The target is corrinoid adenosyltransferase from bacteria.

Target sequence: MRTFNKKGDQGETSLLYGGRVPKSSPRPQAYGVVDEAMSALGLARALATKPRVKEMALQVEKELSTLCAELATDGDHYAQLKAHDWIITEEMVNRLESWIDELEARTEMPKEFVLPGATVASGALDLARSIIRRAERQTVVLWRRKMIHNQHTLSYLNRAADLVFTMARYEESGH

Starting minibinder sequence: RKVSARDFLREVKKKEKEMTPEERKKFEAVAKEFEAKIEDGEDGDEVVTDKLFSFFKIFKDNKPVSEVLIALFRAMISV

Here is the predicted structure of the unmutated complex.
């Protein structure tokens, strides 16, 4: 597979089910940051030393690809995406919450401001958290413009940031 | 960066050795349908996207193949 085909050189891109839009428009802005968050989590996962952190990071990366697909699908094609069950669900959000509970039971969580960088891996996780929070802001833009209708995408990004914060604290802990 | 339908199918086929016998049987059925659509000129974004999700379903528990599918998905939306 070639790494390029030049179709994006005029500042436009295709949405998932087709249609050309400017790269600067709201959908590419949002799913581009979700894609960046996947990359940041991939780096953090490669650096992480605790197996549970690696497992959680991989699963969040996979679920962020589901979220990407939702943001990259216009309203005229959303039914097609939903028919494949390729959408963010409440159960996926609930699982993030249960994972936070799991890690907090094994980690003394800080009561005060945390400065990132205690370890290479926890620093990478804190960076990924910041990118997830930026993805959330861009997804809110789509929500407010009524370009998406699945509120679980917002809950997922908000909760994923909380999970990744907790993962970073667990990763840097003695246990 | 936009992935052609032929490039997409070629990249998935490269992972045939990673497929279980059951996965390969399902893959070959979907791939045959996809190839027929490509030959008929039905290789637009809707068809490629539909086949992507069909393959995700087949390979949901196959790490090497699902990683390729995620990479192809990311390529489809990055341009």
């Amino acid at each position: 597979m070639r790494t390029f085909n030049k179709k994006g050189d005029q500042g436009e891109t295709s949405l998932l089910y087709g249609g050309r839009v400017p790269k600067s428009s709201p959908r590419p802005q949002a799913y581009g940051v979700v894609d960046e968050a996947m990359s940041a989590l991939g780096l953090a996962r490669a650096l992480a030393t605790k197996p549970r952190v690696k497992e959680m990071a991989l699963q969040v990366e996979k679920e962020l690809s589901t979220l990407c697909a939702e943001l990259a699908t216009d309203g005229d094609h959303y039914a097609q995406l939903k028919a494949h069950d390729w959408i963010i669900t409440e159960e996926m959000v609930n699982r993030l919450e249960s994972w936070i509970d799991e890690l907090e039971a094994r980690t003394e969580m800080p009561k005060e401001f945390v400065l990132p960088g205690a370890t290479v891996a926890s620093g990478a996780l804190d960076l990924a958290r910041s990118i997830i929070r930026r993805a959330e802001r861009q997804t809110v833009v789509l929500w407010r413009r009524k370009m998406i209708h699945n509120q679980h995408t917002l809950s997922y990004l908000n909760r994923a940031a909380d999970l990744v914060f907790t993962m970073a604290r667990y990763e840097e802990s003695g246990h | 960066r936009k992935v052609s339908a032929r490039d997409f199918l070629r990249e998935v086929k490269k992972k045939e050795k990673e497929m279980t016998p059951e996965e390969r049987k399902k893959f070959e059925a979907v791939a045959k349908e996809f190839e027929a659509k490509i030959e008929d000129g039905e290789d637009g974004d809707e068809v490629v996207t539909d086949k992507l999700f069909s393959f995700f379903k087949i390979f949901k528990d196959n790490k090497p193949v699902s990683e390729v599918l995620i990479a192809l998905f990311r390529a489809m939306i990055s341009v």

All structures and outcomes here are computational predictions, and none has been tested by experiment.

## F53H+M76K

Introducing F53H+M76K into the starting binder sharply decreases its predicted affinity. Binder F53, on helix 3, normally nestles among target L16, L81, H84 and W86, while M76, on helix 4, only grazes target S14 and L16. The variant cannot be placed reliably on the target, and this comparison does not separate the two substitutions. The starting design remains the parent sequence.

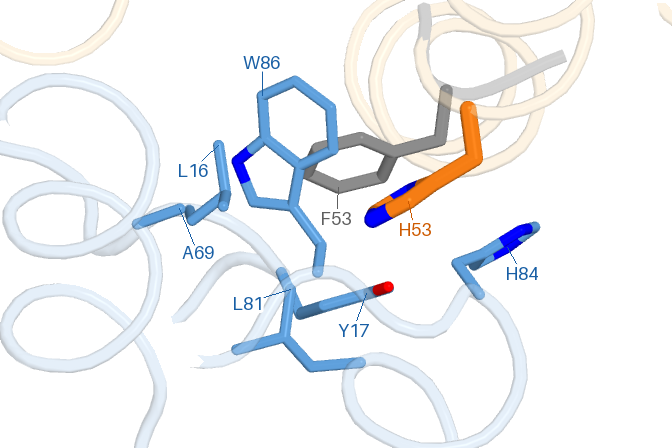
F53H with the variant overlaid on the earlier pose, showing the old side chain in gray, the new one in orange, and target residues including L16, L81, H84 and W86 in blue. Only one of the repeated predictions is pictured each time, with dashes for its possible hydrogen bonds; some don't hold up in repeat predictions, and the text doesn't count them.

## D50E

D50E leaves the binder's modelled hold on the target tighter than that of the parent sequence. On helix 3, D50 hydrogen-bonds to target H84. Glutamate keeps that bond, adds others to target Y17 and Q80, and rests against the Y17 and H84 rings. Its extra methylene probably supplies the reach that aspartate lacks. Binder D7 also gains contact with target M1. D50E is carried forward.

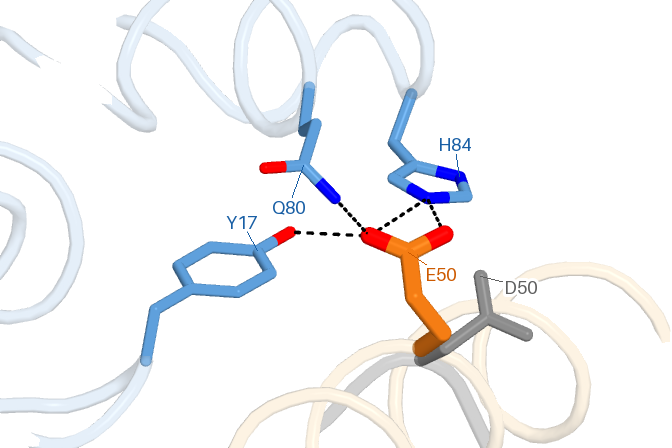
D50E beside target Y17, Q80 and H84.

## K2N

Variant K2N is predicted to be roughly affinity-preserving. In the binder's N-terminal loop, K2 only brushes target N5. Asparagine makes a backbone hydrogen bond to N5 and also bonds to target S14, while binder V79 meets target D35. These added contacts bring no clear benefit, and the substitution is not adopted here.

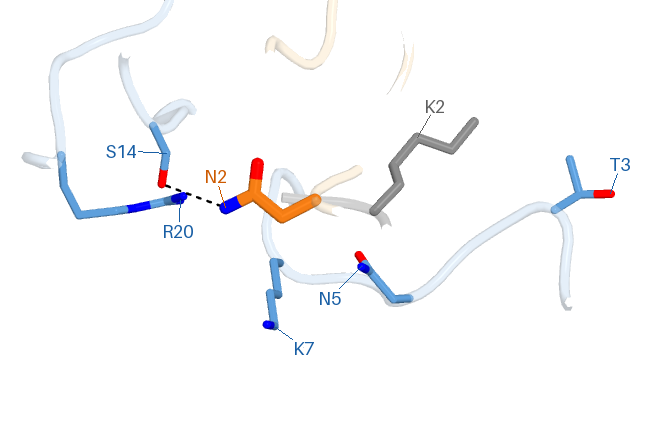
K2N with nearby target residues, including N5 and S14.

## E50A

Introducing E50A greatly reduces computed affinity. Alanine has neither the carboxylate nor the length with which binder E50 engages target Y17, Q80 and H84. Losing those interactions is the likely cause, although no dependable bound structure emerges to confirm it. The parent sequence keeps E50.

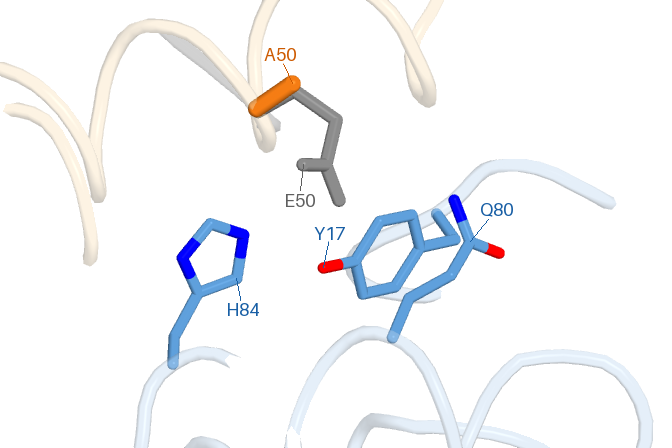
E50A superimposed on the earlier pose, with target Y17, Q80 and H84.

## D45N

D45N leaves the predicted hold about as it was. Binder D45, on helix 3, lies against target G18. Asparagine retains that contact, touches target Y17 and hydrogen-bonds to the backbone of target L15, and binder V79 again meets target D35. The new bond may only repay the cost of displacing water. D45 stays.

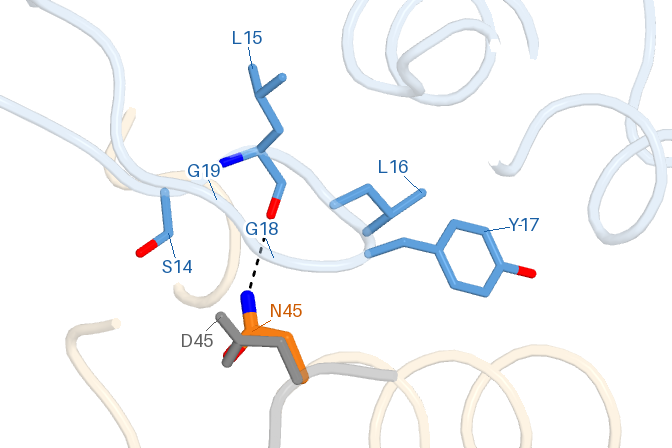
D45N alongside the target stretch from S14 to G19.

## F53H

Variant F53H is modelled as strongly affinity-lowering. Histidine still touches target H84 and W86 but loses phenylalanine's contacts with L16 and L81, suggesting that a smaller, more polar ring suits these leucines poorly. Elsewhere, binder D7 leaves target M1, and new contacts from binder L52, K63 and I70 do not compensate. F53 is retained. This substitution could by itself account for the F53H+M76K result, leaving the effect of M76K unknown.

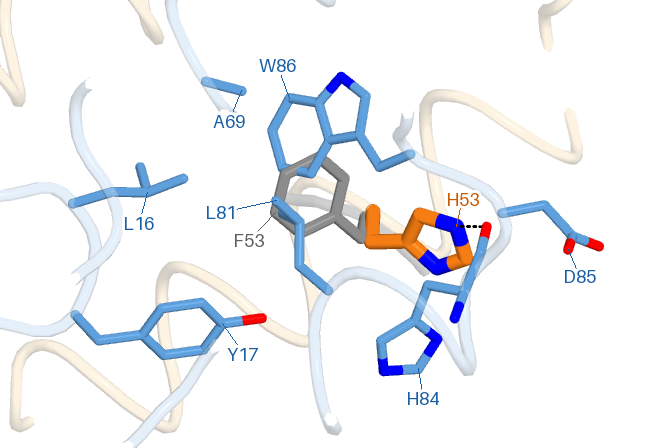
F53H among target residues including L16, L81, H84 and W86.

## E46P

Introducing E46P causes a large drop in expected affinity. Binder E46 leans on target Y17 and hydrogen-bonds to Q80, whereas the variant has no trustworthy binding geometry. Proline cannot make that bond and lacks a backbone amide hydrogen, so it may also disturb helix 3. The parent sequence is unchanged.

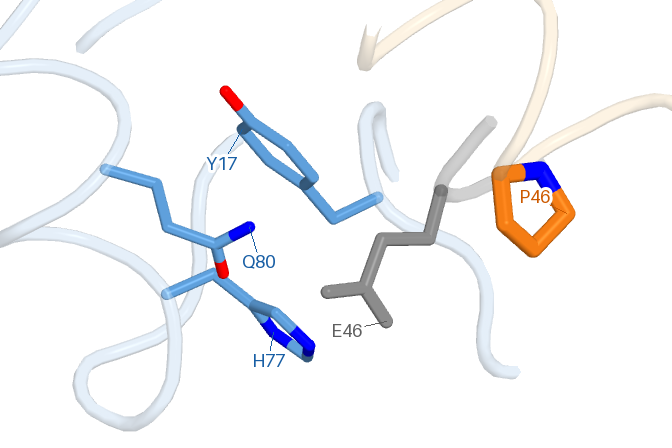
E46P overlaid on the earlier pose, near target Y17, H77 and Q80.

## F73L

F73L tightens the predicted hold relative to the parent sequence. On helix 4, F73 contacts target L16, S65, C68 and A69. Leucine gives up C68 but keeps the rest, while binder I70 gains contact with target S65 and binder I77 with target A72. A smaller hydrophobic side chain may let the helix settle more snugly. F73L joins the parent sequence.

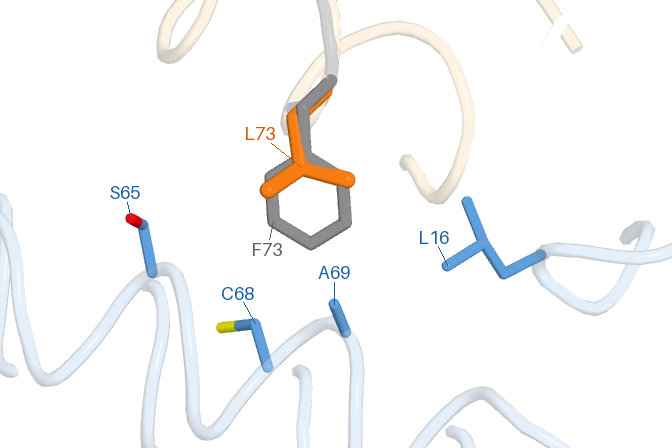
F73L facing target L16, S65, C68 and A69.

## F53W+L73P

Variant F53W+L73P is predicted to be severely affinity-lowering. In the parent sequence, binder F53 and L73 both touch target L16, but the variant yields no credible complex. Tryptophan could crowd the site around target L81, H84 and W86, and proline could kink helix 4. Neither effect is isolated, and both substitutions are discarded.

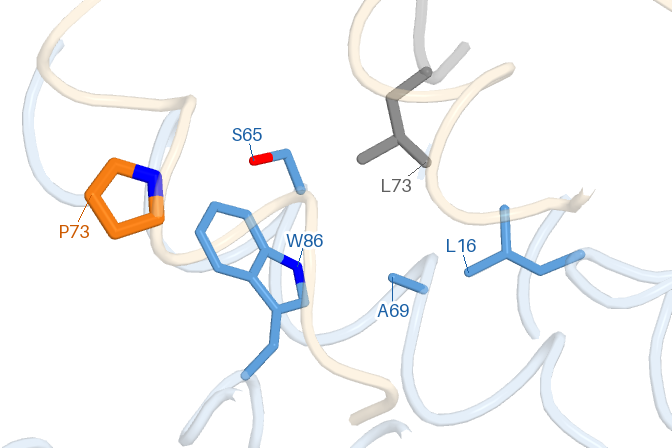
L73P with the variant superimposed on the earlier pose, beside target L16, S65, A69 and W86.

## R1M+K2N

Introducing R1M+K2N increases the binder's computed affinity. Previously, binder R1 only skims target N5, K7 and R20, and K2 skims N5. Now binder M1 makes backbone hydrogen bonds to target K7 and S14, while N2 makes a backbone bond to target N5 and also bonds to T13 and R20.

Removing positive side chains near target K7 and R20 may let this loop lie closer. K2N alone changes little in an earlier parent sequence, so R1M appears to matter, but it may need K2N alongside it. Both are carried forward.

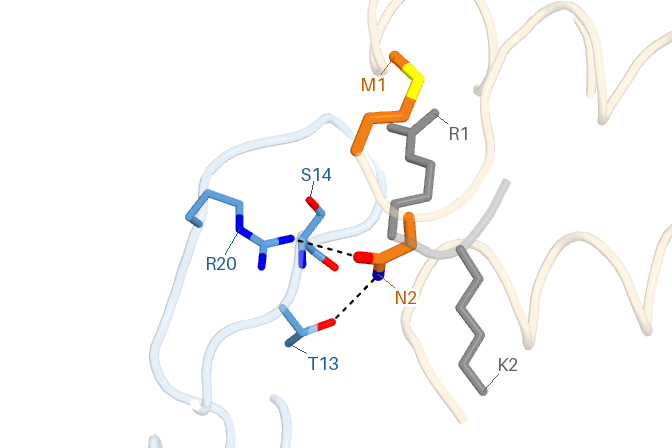
R1M+K2N with the old binder overlaid on the new pose, near target T13, S14 and R20.

## T49I

T49I leaves the modelled hold far looser. Binder T49, on helix 3, sits against target L16 and Y17 and hydrogen-bonds to the L16 backbone. Isoleucine preserves the packing but has no hydroxyl for the bond, which probably helps position the helix. Binder N2 also loses its bonds to target T13 and R20, and binder E11 parts from target M1, though binder I70 gains target K62. T49 stays.

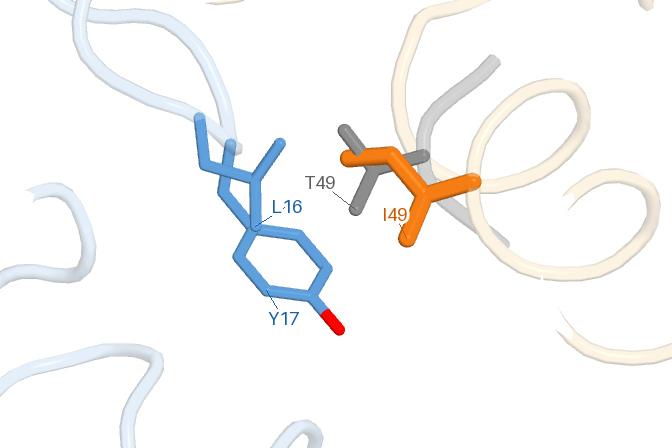
T49I against target L16 and Y17.

## F56A

Variant F56A is computed to be affinity-lowering. Both side chains at this helix 3 position touch target W86, but a methyl group presumably covers much less of the indole than a phenyl ring does. Binder I77 also loses its backbone hydrogen bond to target Y31, while binder F53 picks up target Y17. The parent sequence keeps F56.

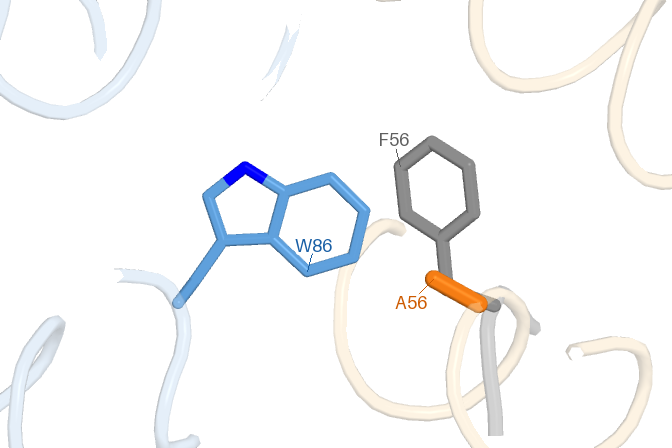
F56A next to target W86.

## F53I

Introducing F53I steeply decreases predicted affinity. Like histidine, isoleucine contacts target H84 and W86 but misses L16 and L81, so hydrophobicity without phenylalanine's reach and shape seems insufficient. Binder L73 also loses target L16, and binder K63 approaches the like-charged target R45. New hydrogen bonds from binder K57 and I77 do not make up the difference, and F53 remains.

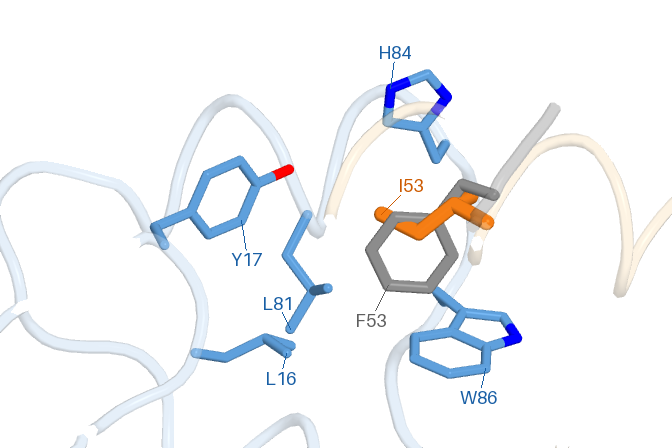
F53I surrounded by target L16, Y17, L81, H84 and W86.

## E50N

E50N loosens the expected hold on the target. In the current parent sequence, E50 both hydrogen-bonds to and lies against target Y17 and H84. Asparagine keeps only the H84 bond, as the original aspartate does, which suggests that length matters here as well as polarity. E50 is kept.

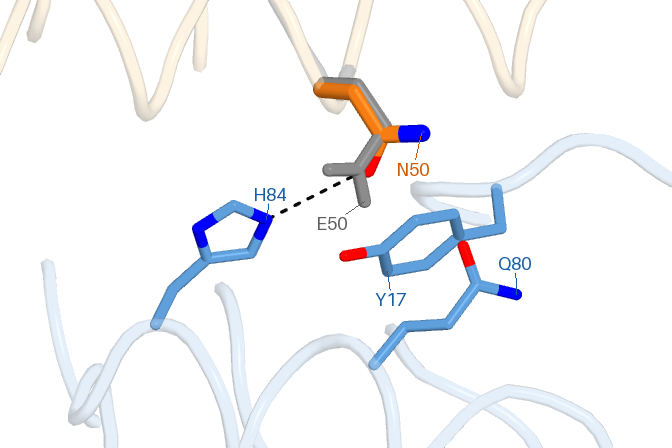
E50N with target Y17, Q80 and H84.

## I77R

Variant I77R is modelled as heavily affinity-lowering. Binder I77, on helix 4, fits among target L16, Y31, C68 and A72 and makes a backbone hydrogen bond to Y31. With arginine, the binder's placement is too uncertain to assign contacts. A long, charged side chain is probably a poor match for this largely nonpolar patch, and the substitution is dropped.

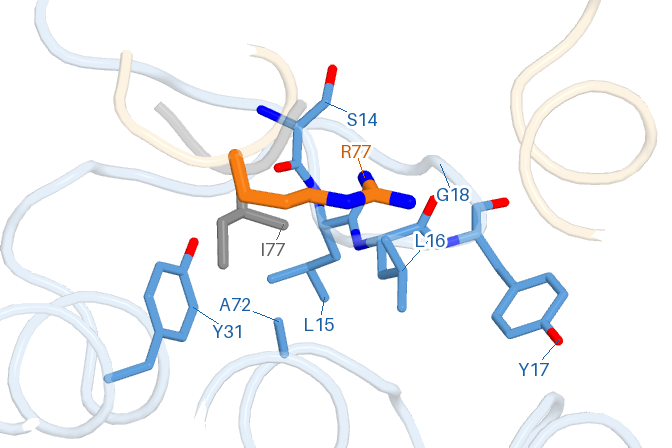
I77R overlaid on the earlier pose, with target residues including L16, Y31 and A72.

## Final design and target preferences

The best design overall carries R1M+K2N+D50E+F73L. It is predicted to bind far better than the starting binder, and its interface is modelled with confidence.

Final sequence: MNVSARDFLREVKKKEKEMTPEERKKFEAVAKEFEAKIEDGEDGDEVVTEKLFSFFKIFKDNKPVSEVLIALLRAMISV

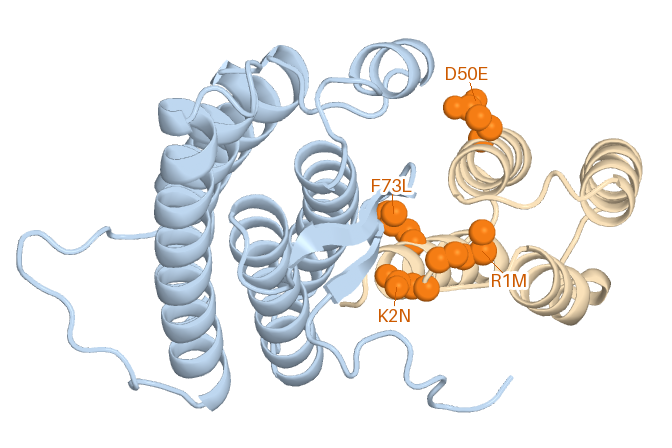
The whole final complex, with the target in pale blue, the binder in pale orange and the R1M+K2N+D50E+F73L side chains as orange spheres.

The predictions favor a binder whose helices 3 and 4 surround target L16 with well-fitted hydrophobic side chains: phenylalanine at 53, leucine at 73 and isoleucine at 77, with phenylalanine at 56 against target W86. Beside these, they favor a threonine hydroxyl at 49 for the target L16 backbone, glutamate at 50 to reach target Y17 and H84, and glutamate at 46 near Y17 and Q80. At the binder's N-terminus, methionine and asparagine together are preferred to the original basic pair. Binder R74 forms a salt bridge with target D35, though no variant tests its value.

The predictions disfavor histidine or isoleucine at 53, shorter side chains at 50 or 56, loss of the hydroxyl at 49, arginine at 77 and proline in the interface helices. Extra hydrogen bonds alone, as with D45N, do not guarantee higher predicted affinity.